Refining a minibinder against a Smittium simulii gag domain protein

The starting design is a 79-residue minibinder that lays two strands and two helices against a retrotransposon gag domain-containing protein from Smittium simulii. All structures here are computed, so every effect on binding is a prediction rather than a measurement.

Target sequence: MNTEHLGDGTDIDKPEIWIKKFEKLAGMNKWSDQETSDVFEFLMSGRAGEWYSNKAKMVEWTSIKKEFLAQFSA

Starting design: MLEIEIRYRGYTLYFTEDGRARAIDENGNEIEMPAVDLIRDMLSKRFRRRGGRISRESARSIYRFILANFYERVRARQQ

Predicted complex (target, then binder):
Amino acid sequence: MNTEHLGDGTDIDKPEIWIKKFEKLAGMNKWSDQETSDVFEFLMSGRAGEWYSNKAKMVEWTSIKKEFLAQFSA
Amino acid sequence: MLEIEIRYRGYTLYFTEDGRARAIDENGNEIEMPAVDLIRDMLSKRFRRRGGRISRESARSIYRFILANFYERVRARQQ
């Protein structure tokens, strides 16, 4: 049996596209900034998860989004 | 059947395409339950401290989001 170890948003070829899809999800669910950040944390794995663990003191979604794109869009 | 791994707050979570999931804690204790229920349980502990909790509808949308991103990555690798 093969197990694929995927962060569903963490090994992304196109981080901007992932973020837009995630923000659409958050908008459809009408999550607050904190709820959006909590779900974002849940979805992070792999290299993005380690990065997020180091940034976990940021709770504002706008700040988290900015840092994520700066880190993974290059 | 393929499993999608998510690590969250000391848990290792495996989601399968059949709507089920497994959670393994830091001590190796394992439970299996519907994926939507697992997501709801994992996130509601955080939401509960703020006087709220995640709905089943939101948990279902998160599960579908997890699956959609997995399929996108599989398709990208095959090209």
């Amino acid at each position: 049996m093969n197990t694929e170890h995927l962060g569903d948003g963490t090994d992304i070829d196109k981080p901007e596209i992932w973020i837009k899809k995630f923000e659409k999800l958050a908008g459809m669910n009408k999550w607050s900034d904190q709820e959006t950040s909590d779900v974002f944390e849940f979805l992070m794995s792999g290299r993005a998860g380690e990065w997020y663990s180091n940034k976990a003191k940021m709770v504002e979604w706008t700040s988290i989004k900015k840092e994520f794109l700066a880190q993974f869009s290059a | 059947m393929l499993e999608i791994e998510i690590r969250y707050r000391g848990y290792t979570l495996y989601f399968t395409e059949d709507g089920r999931a497994r959670a393994i804690d830091e001590n190796g204790n394992e439970i299996e339950m519907p994926a939507v229920d697992l997501i709801r349980d994992m996130l509601s502990k955080r939401f509960r401290r703020r006087g709220g909790r995640i709905s089943r509808e939101s948990a279902r949308s998160i599960y579908r989001f997890i699956l959609a991103n997995f399929y996108e990555r599989v398709r990208a690798r095959q090209q």

The binder's first strand pairs with the target's N-terminal strand. Both binder strands and both helices gather around target Phe42, while the second helix also runs past target Trp18, Leu25 and Asn29. Each candidate is made from, and compared with, the working design, meaning the best so far. Replacements always refer to the binder.

1. Q: What does M1S do at the binder's N-terminus? A: The candidate is predicted to bind better and becomes the working design. Methionine grazes target Met1 and Asn2, whereas serine brushes target Asn2, Thr3 and Glu4. A small polar residue may suit this strand end, though such light contacts explain little.

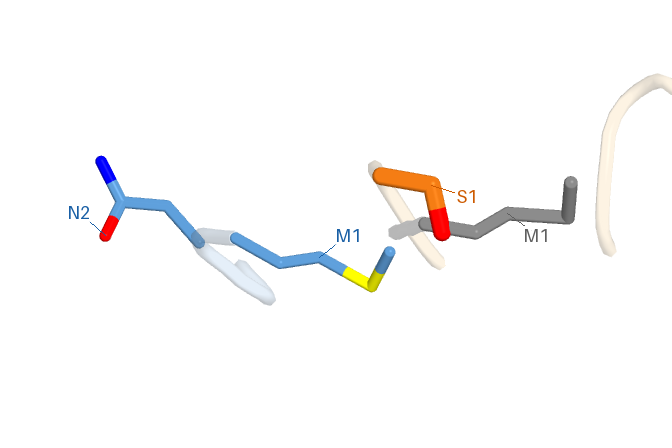
M1S beside target Met1 and Asn2, with the old side chain gray, the new one orange and target residues blue. Dashes in these pictures mark polar contacts in a single prediction; the text counts only contacts that most of the models share.

2. Q: How does Y14Q/R50K/S58Y fare? A: It is predicted to bind worse and is dropped. Gln14 loses the second strand's packing against target His5, and Tyr58 trades serine's hydrogen bond to target Asn29 for bonding and packing with target Trp31. Neither residue at position 50 makes a lasting contact here. Either loss could be responsible.

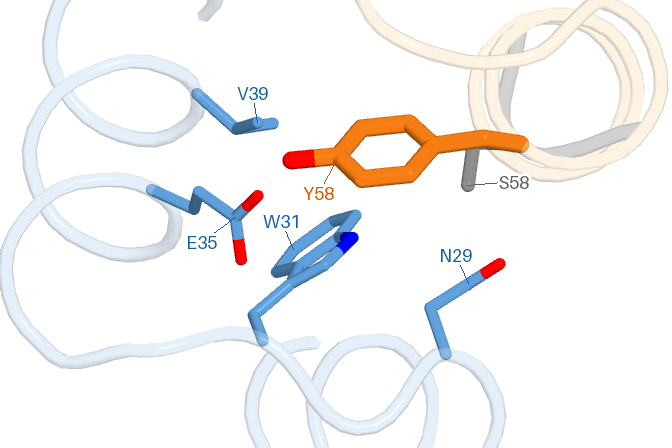
S58Y with target Asn29, Trp31, Glu35 and Val39.

3. Q: What follows from Y8R/F65V/R77Y? A: Predicted binding is worse, so the working design stays. On the second helix, Phe65 lies against target Trp18, Lys21, Phe22, Leu25 and Leu43, of which the smaller valine reaches only Leu43. Arg8 gains hydrogen bonds to the target backbone but loses tyrosine's packing with target Glu41. Position 77 stays out of contact, and the binder shifts.

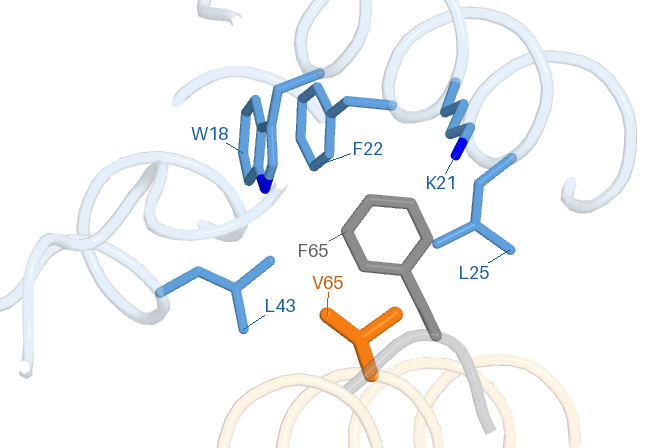
F65V with target Trp18, Lys21, Phe22, Leu25 and Leu43.

4. Q: What about I4T/F65W/R73V? A: This candidate is predicted to bind worse and is set aside. Trp65 keeps phenylalanine's partners and Thr4 has none, but Val73 cannot keep arginine's salt bridge to target Asp11. The binder moves, and its Glu3 loses a backbone bond to target Glu4. The lost charge or the bulkier ring may be the cause.

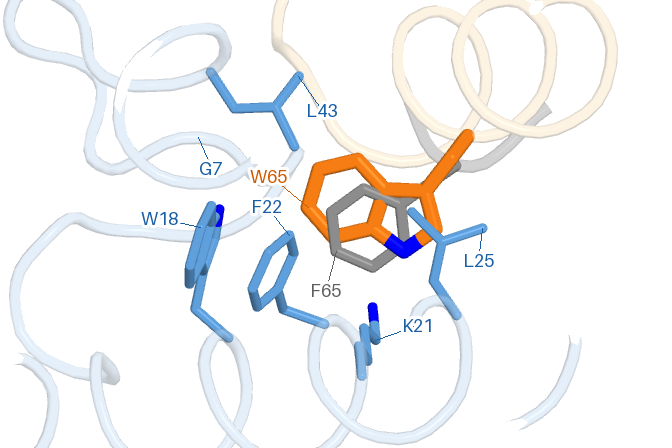
F65W among target Trp18, Lys21, Phe22, Leu25 and Leu43.

5. Q: What does F65I do alone? A: It is predicted to bind far worse, and Phe65 stays. Isoleucine retains target Leu25 and Leu43 and adds target Leu6, but loses target Trp18, Lys21 and Phe22. This pocket apparently needs the reach and flat face of a ring as well as hydrophobicity.

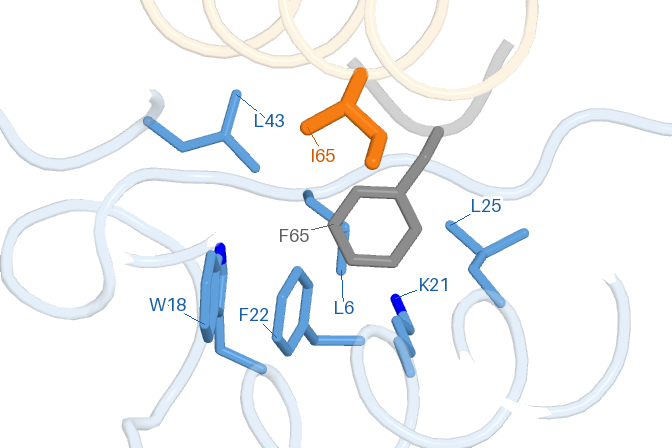
F65I with target Leu6, Trp18, Lys21, Phe22, Leu25 and Leu43.

6. Q: How does F70M, on the second helix, turn out? A: The design is predicted to bind better, and Met70 is carried forward. Both side chains rest on target Leu6, and binder Asn69 loses its hydrogen bond to target Lys21. The contacts do not explain the gain, although flexible methionine may fit more easily.

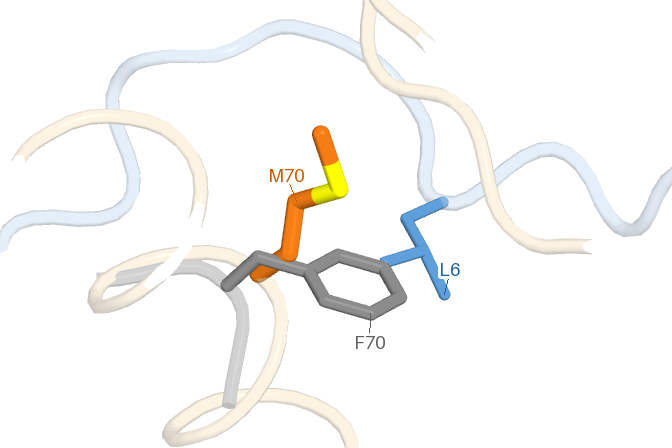
F70M beside target Leu6.

7. Q: What comes of F15S/L43F? A: The pair is predicted to bind worse and is discarded. Ser15 gives up the ring that meets target Phe42, while binder Phe43 keeps leucine's partners and adds target Asp38. The binder shifts and loses backbone bonds to the target's strand, suggesting that reshaping this hydrophobic cluster disturbs the wider fit.

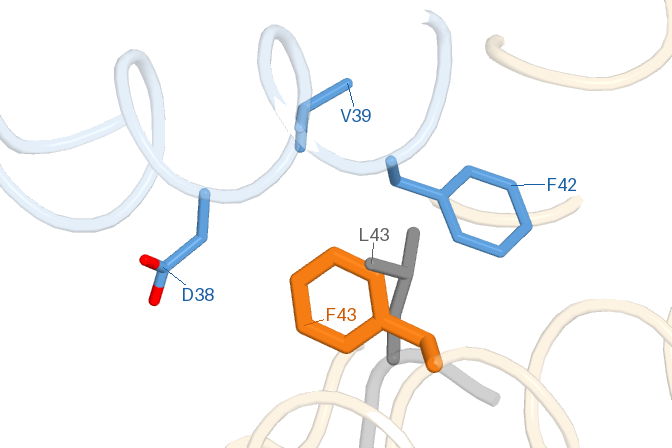
L43F with target Asp38, Val39 and Phe42.

8. Q: What is the effect of N69G? A: Predicted binding is about the same, and the replacement is not kept. Asn69 only skims target Trp18 and glycine makes no stable contact, so there seems little to lose.

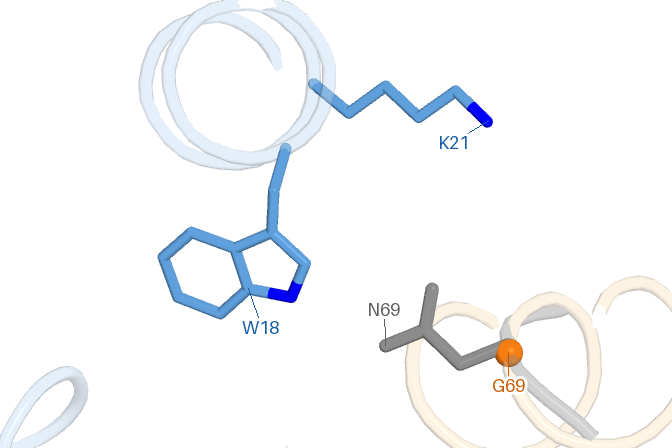
N69G near target Trp18 and Lys21.

9. Q: How does S58A/R73K compare? A: It is predicted to bind about equally well, leaving the working design unchanged. Ala58 loses the hydrogen bond to target Asn29. Lys73 keeps arginine's contacts with target Leu6 but lacks its salt bridge to target Asp11. Neither lost bond appears essential here.

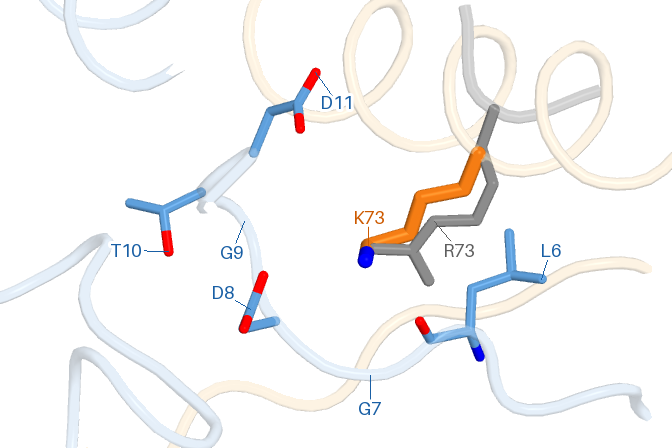
R73K along the target stretch from Leu6 to Asp11.

10. Q: What happens with R7V/N69V? A: Predicted binding is essentially unchanged, and neither replacement is adopted. Arg7 grazes target Met44 and Ser45, whereas Val7 bonds to that serine through its backbone. Val69 exchanges a faint contact with target Trp18 for packing against target Leu6. Added contacts need not bring a gain.

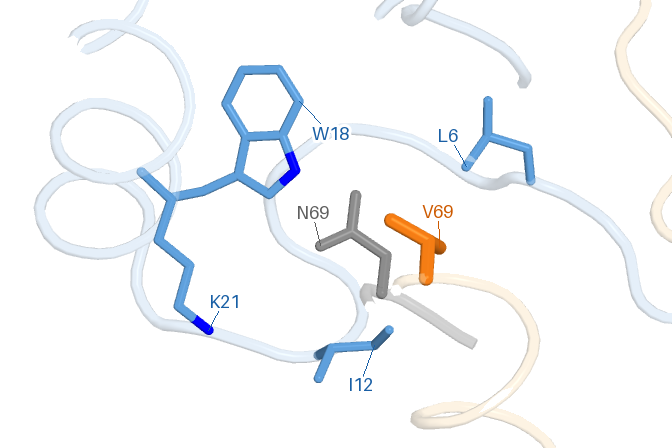
N69V with target Leu6, Ile12, Trp18 and Lys21.

11. Q: Where does E3M/E72D lead? A: The candidate is predicted to bind worse and is dropped. Glu3 pairs with the backbone of target Glu4 and Leu6 and hydrogen-bonds to target His5, but Met3 merely leans on target Met1 as the binder moves. Asp72 makes a new bond to target His5, which seemingly cannot offset the lost strand pairing.

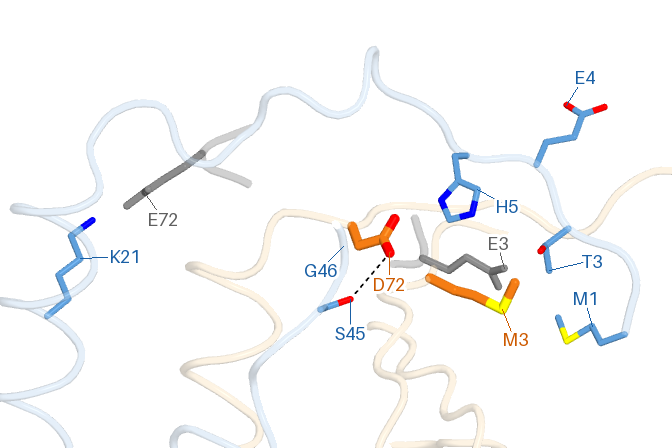
E3M/E72D with target Met1, Thr3, Glu4, His5 and Lys21.

12. Q: How does S1L/R73L perform? A: It is predicted to bind far worse, so both replacements are left behind. Ser1 by now shares backbone bonds with target Asn2 and Glu4, which Leu1 loses. Leu73 lies against target Asp8 and Gly9 without arginine's salt bridge to target Asp11. The binder shifts and more strand pairing goes, and either replacement could contribute.

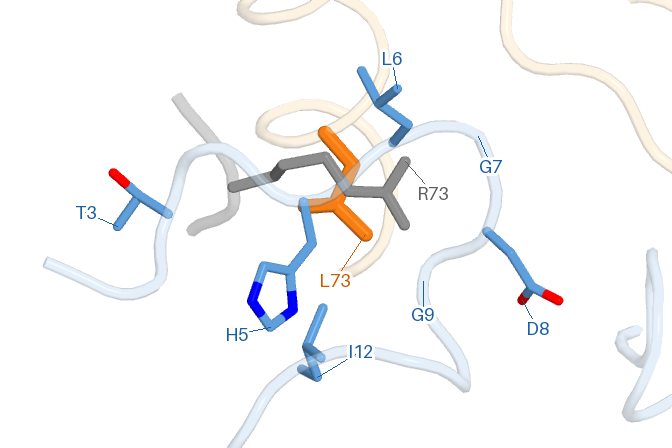
R73L near target Leu6, Gly7, Asp8 and Gly9.

13. Q: What does E5R/R7D do on the first strand? A: This version is predicted to bind better and becomes the working design. Position 5 moves its backbone pairing from target Gly7 to target Glu4 and Leu6, and Arg5 lies against target His5. In place of arginine's light contacts, Asp7 hydrogen-bonds to target His5 and Ser45. Binder Arg73 gains a salt bridge to target Glu4. Closer strand pairing is a plausible reason.

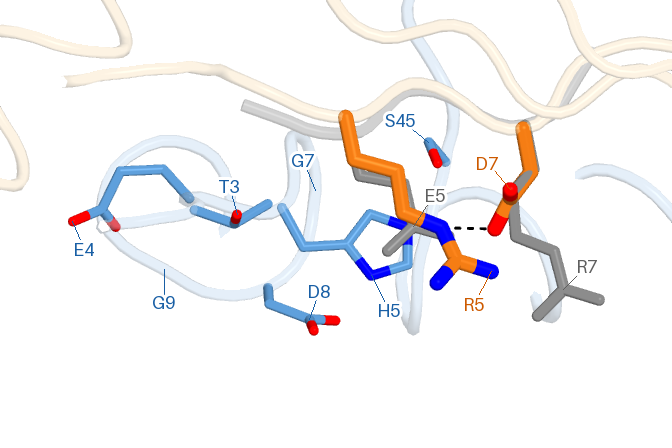
E5R/R7D with target Glu4, His5, Gly7 and Ser45.

14. Q: What results from F47V/R73I? A: Binding is predicted to be worse, and the working design stands. Val47, on the first helix, hardly reaches target Glu35 and Asp38, which phenylalanine covers. Ile73 loses the salt bridge to target Glu4, though binder Arg77 forms one with target Asp11. Both new side chains may be too short, and the lost charge may matter.

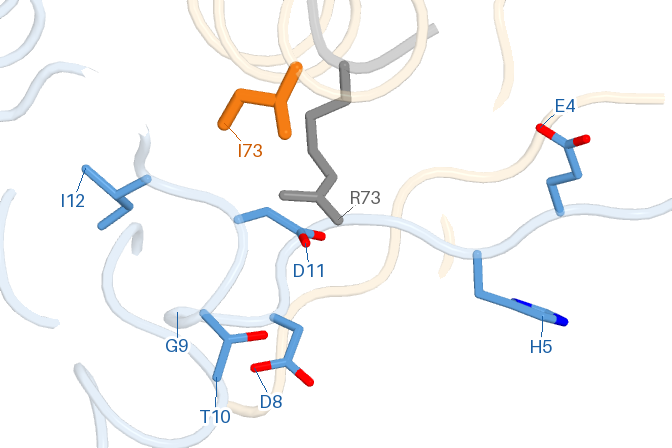
R73I with target Glu4, Asp8, Asp11 and Ile12.

15. Q: How does M70F fare in this setting? A: With phenylalanine restored, the design is predicted to bind worse, so Met70 remains. Both residues contact target Glu4, but with the ring, binder Ser1 and Glu3 lose bonds to target Asn2 and Thr3. Its rigid bulk may unsettle the target's strand.

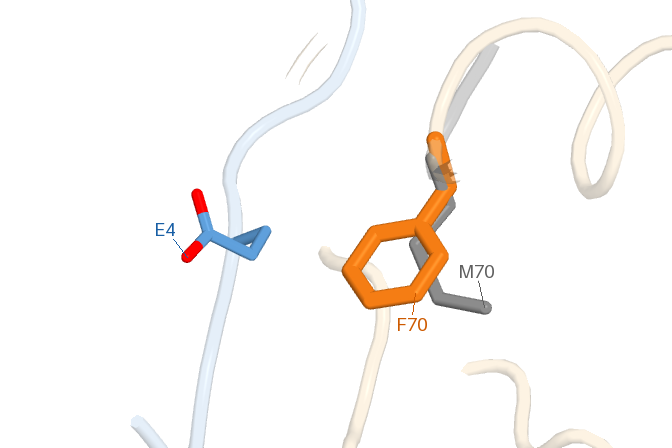
M70F beside target Glu4.

16. Q: What does L2N/F47M/R73K bring? A: The candidate is predicted to bind better and is kept. Binder Asn2 hydrogen-bonds to target Asn2, which leucine only brushes, and Met47 preserves packing with target Glu35 and Asp38. Lys73 moves the salt bridge from target Glu4 to target Asp11 and bonds to the backbone of target Asp8. The new polar contacts may help, but no single replacement can take the credit.

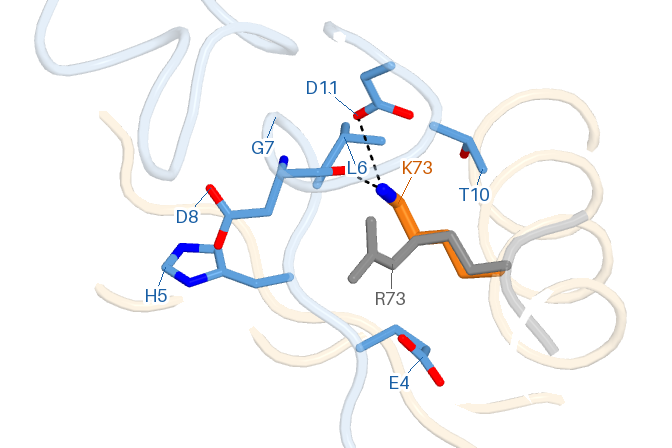
R73K with target Glu4, Leu6, Asp8 and Asp11.

Candidate 16 is the best design overall. It carries M1S/L2N/E5R/R7D/F47M/F70M/R73K and is predicted to bind far better than the starting design, with a confidently modeled interface.

Final design: SNEIRIDYRGYTLYFTEDGRARAIDENGNEIEMPAVDLIRDMLSKRMRRRGGRISRESARSIYRFILANMYEKVRARQQ

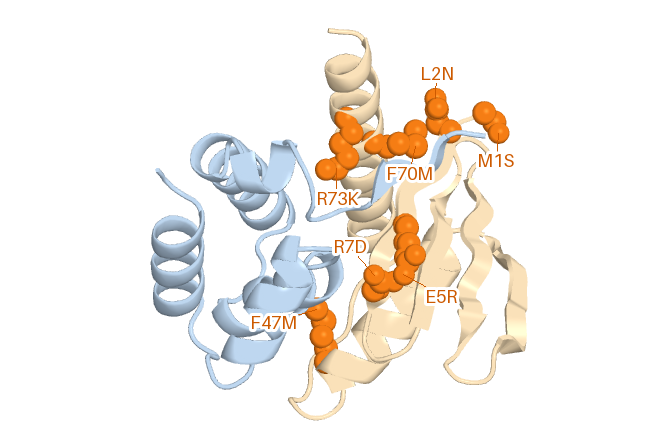
The whole final complex, with the target pale blue, the binder pale orange and side chains that differ from the start as orange spheres.

Against this target, the predictions favor a first strand that pairs with the target's backbone from Asn2 to Leu6. Polar binder residues suit that edge: Ser1, Asn2, Glu3, and Arg5 together with Asp7. They also favor Phe65 in the pocket around target Trp18 and Phe22, and methionine over phenylalanine at position 70. Binder Ile6, Tyr8, Leu13, Ile39, Met42 and Leu43 enclose target Phe42, and a long side chain at position 47 reaches target Glu35 and Asp38. Binder Arg9, Arg46, Arg50 and Arg77, with lysine or arginine at position 73, match the target's acidic residues. Position 69 is tolerant.

The clearest thing to avoid is isoleucine in place of Phe65. Aliphatic residues at position 73, valine or tryptophan at position 65, and changes that loosen the strand pairing or rearrange the cluster around target Phe42 also accompany worse predicted binding, though that evidence comes mostly from combined replacements.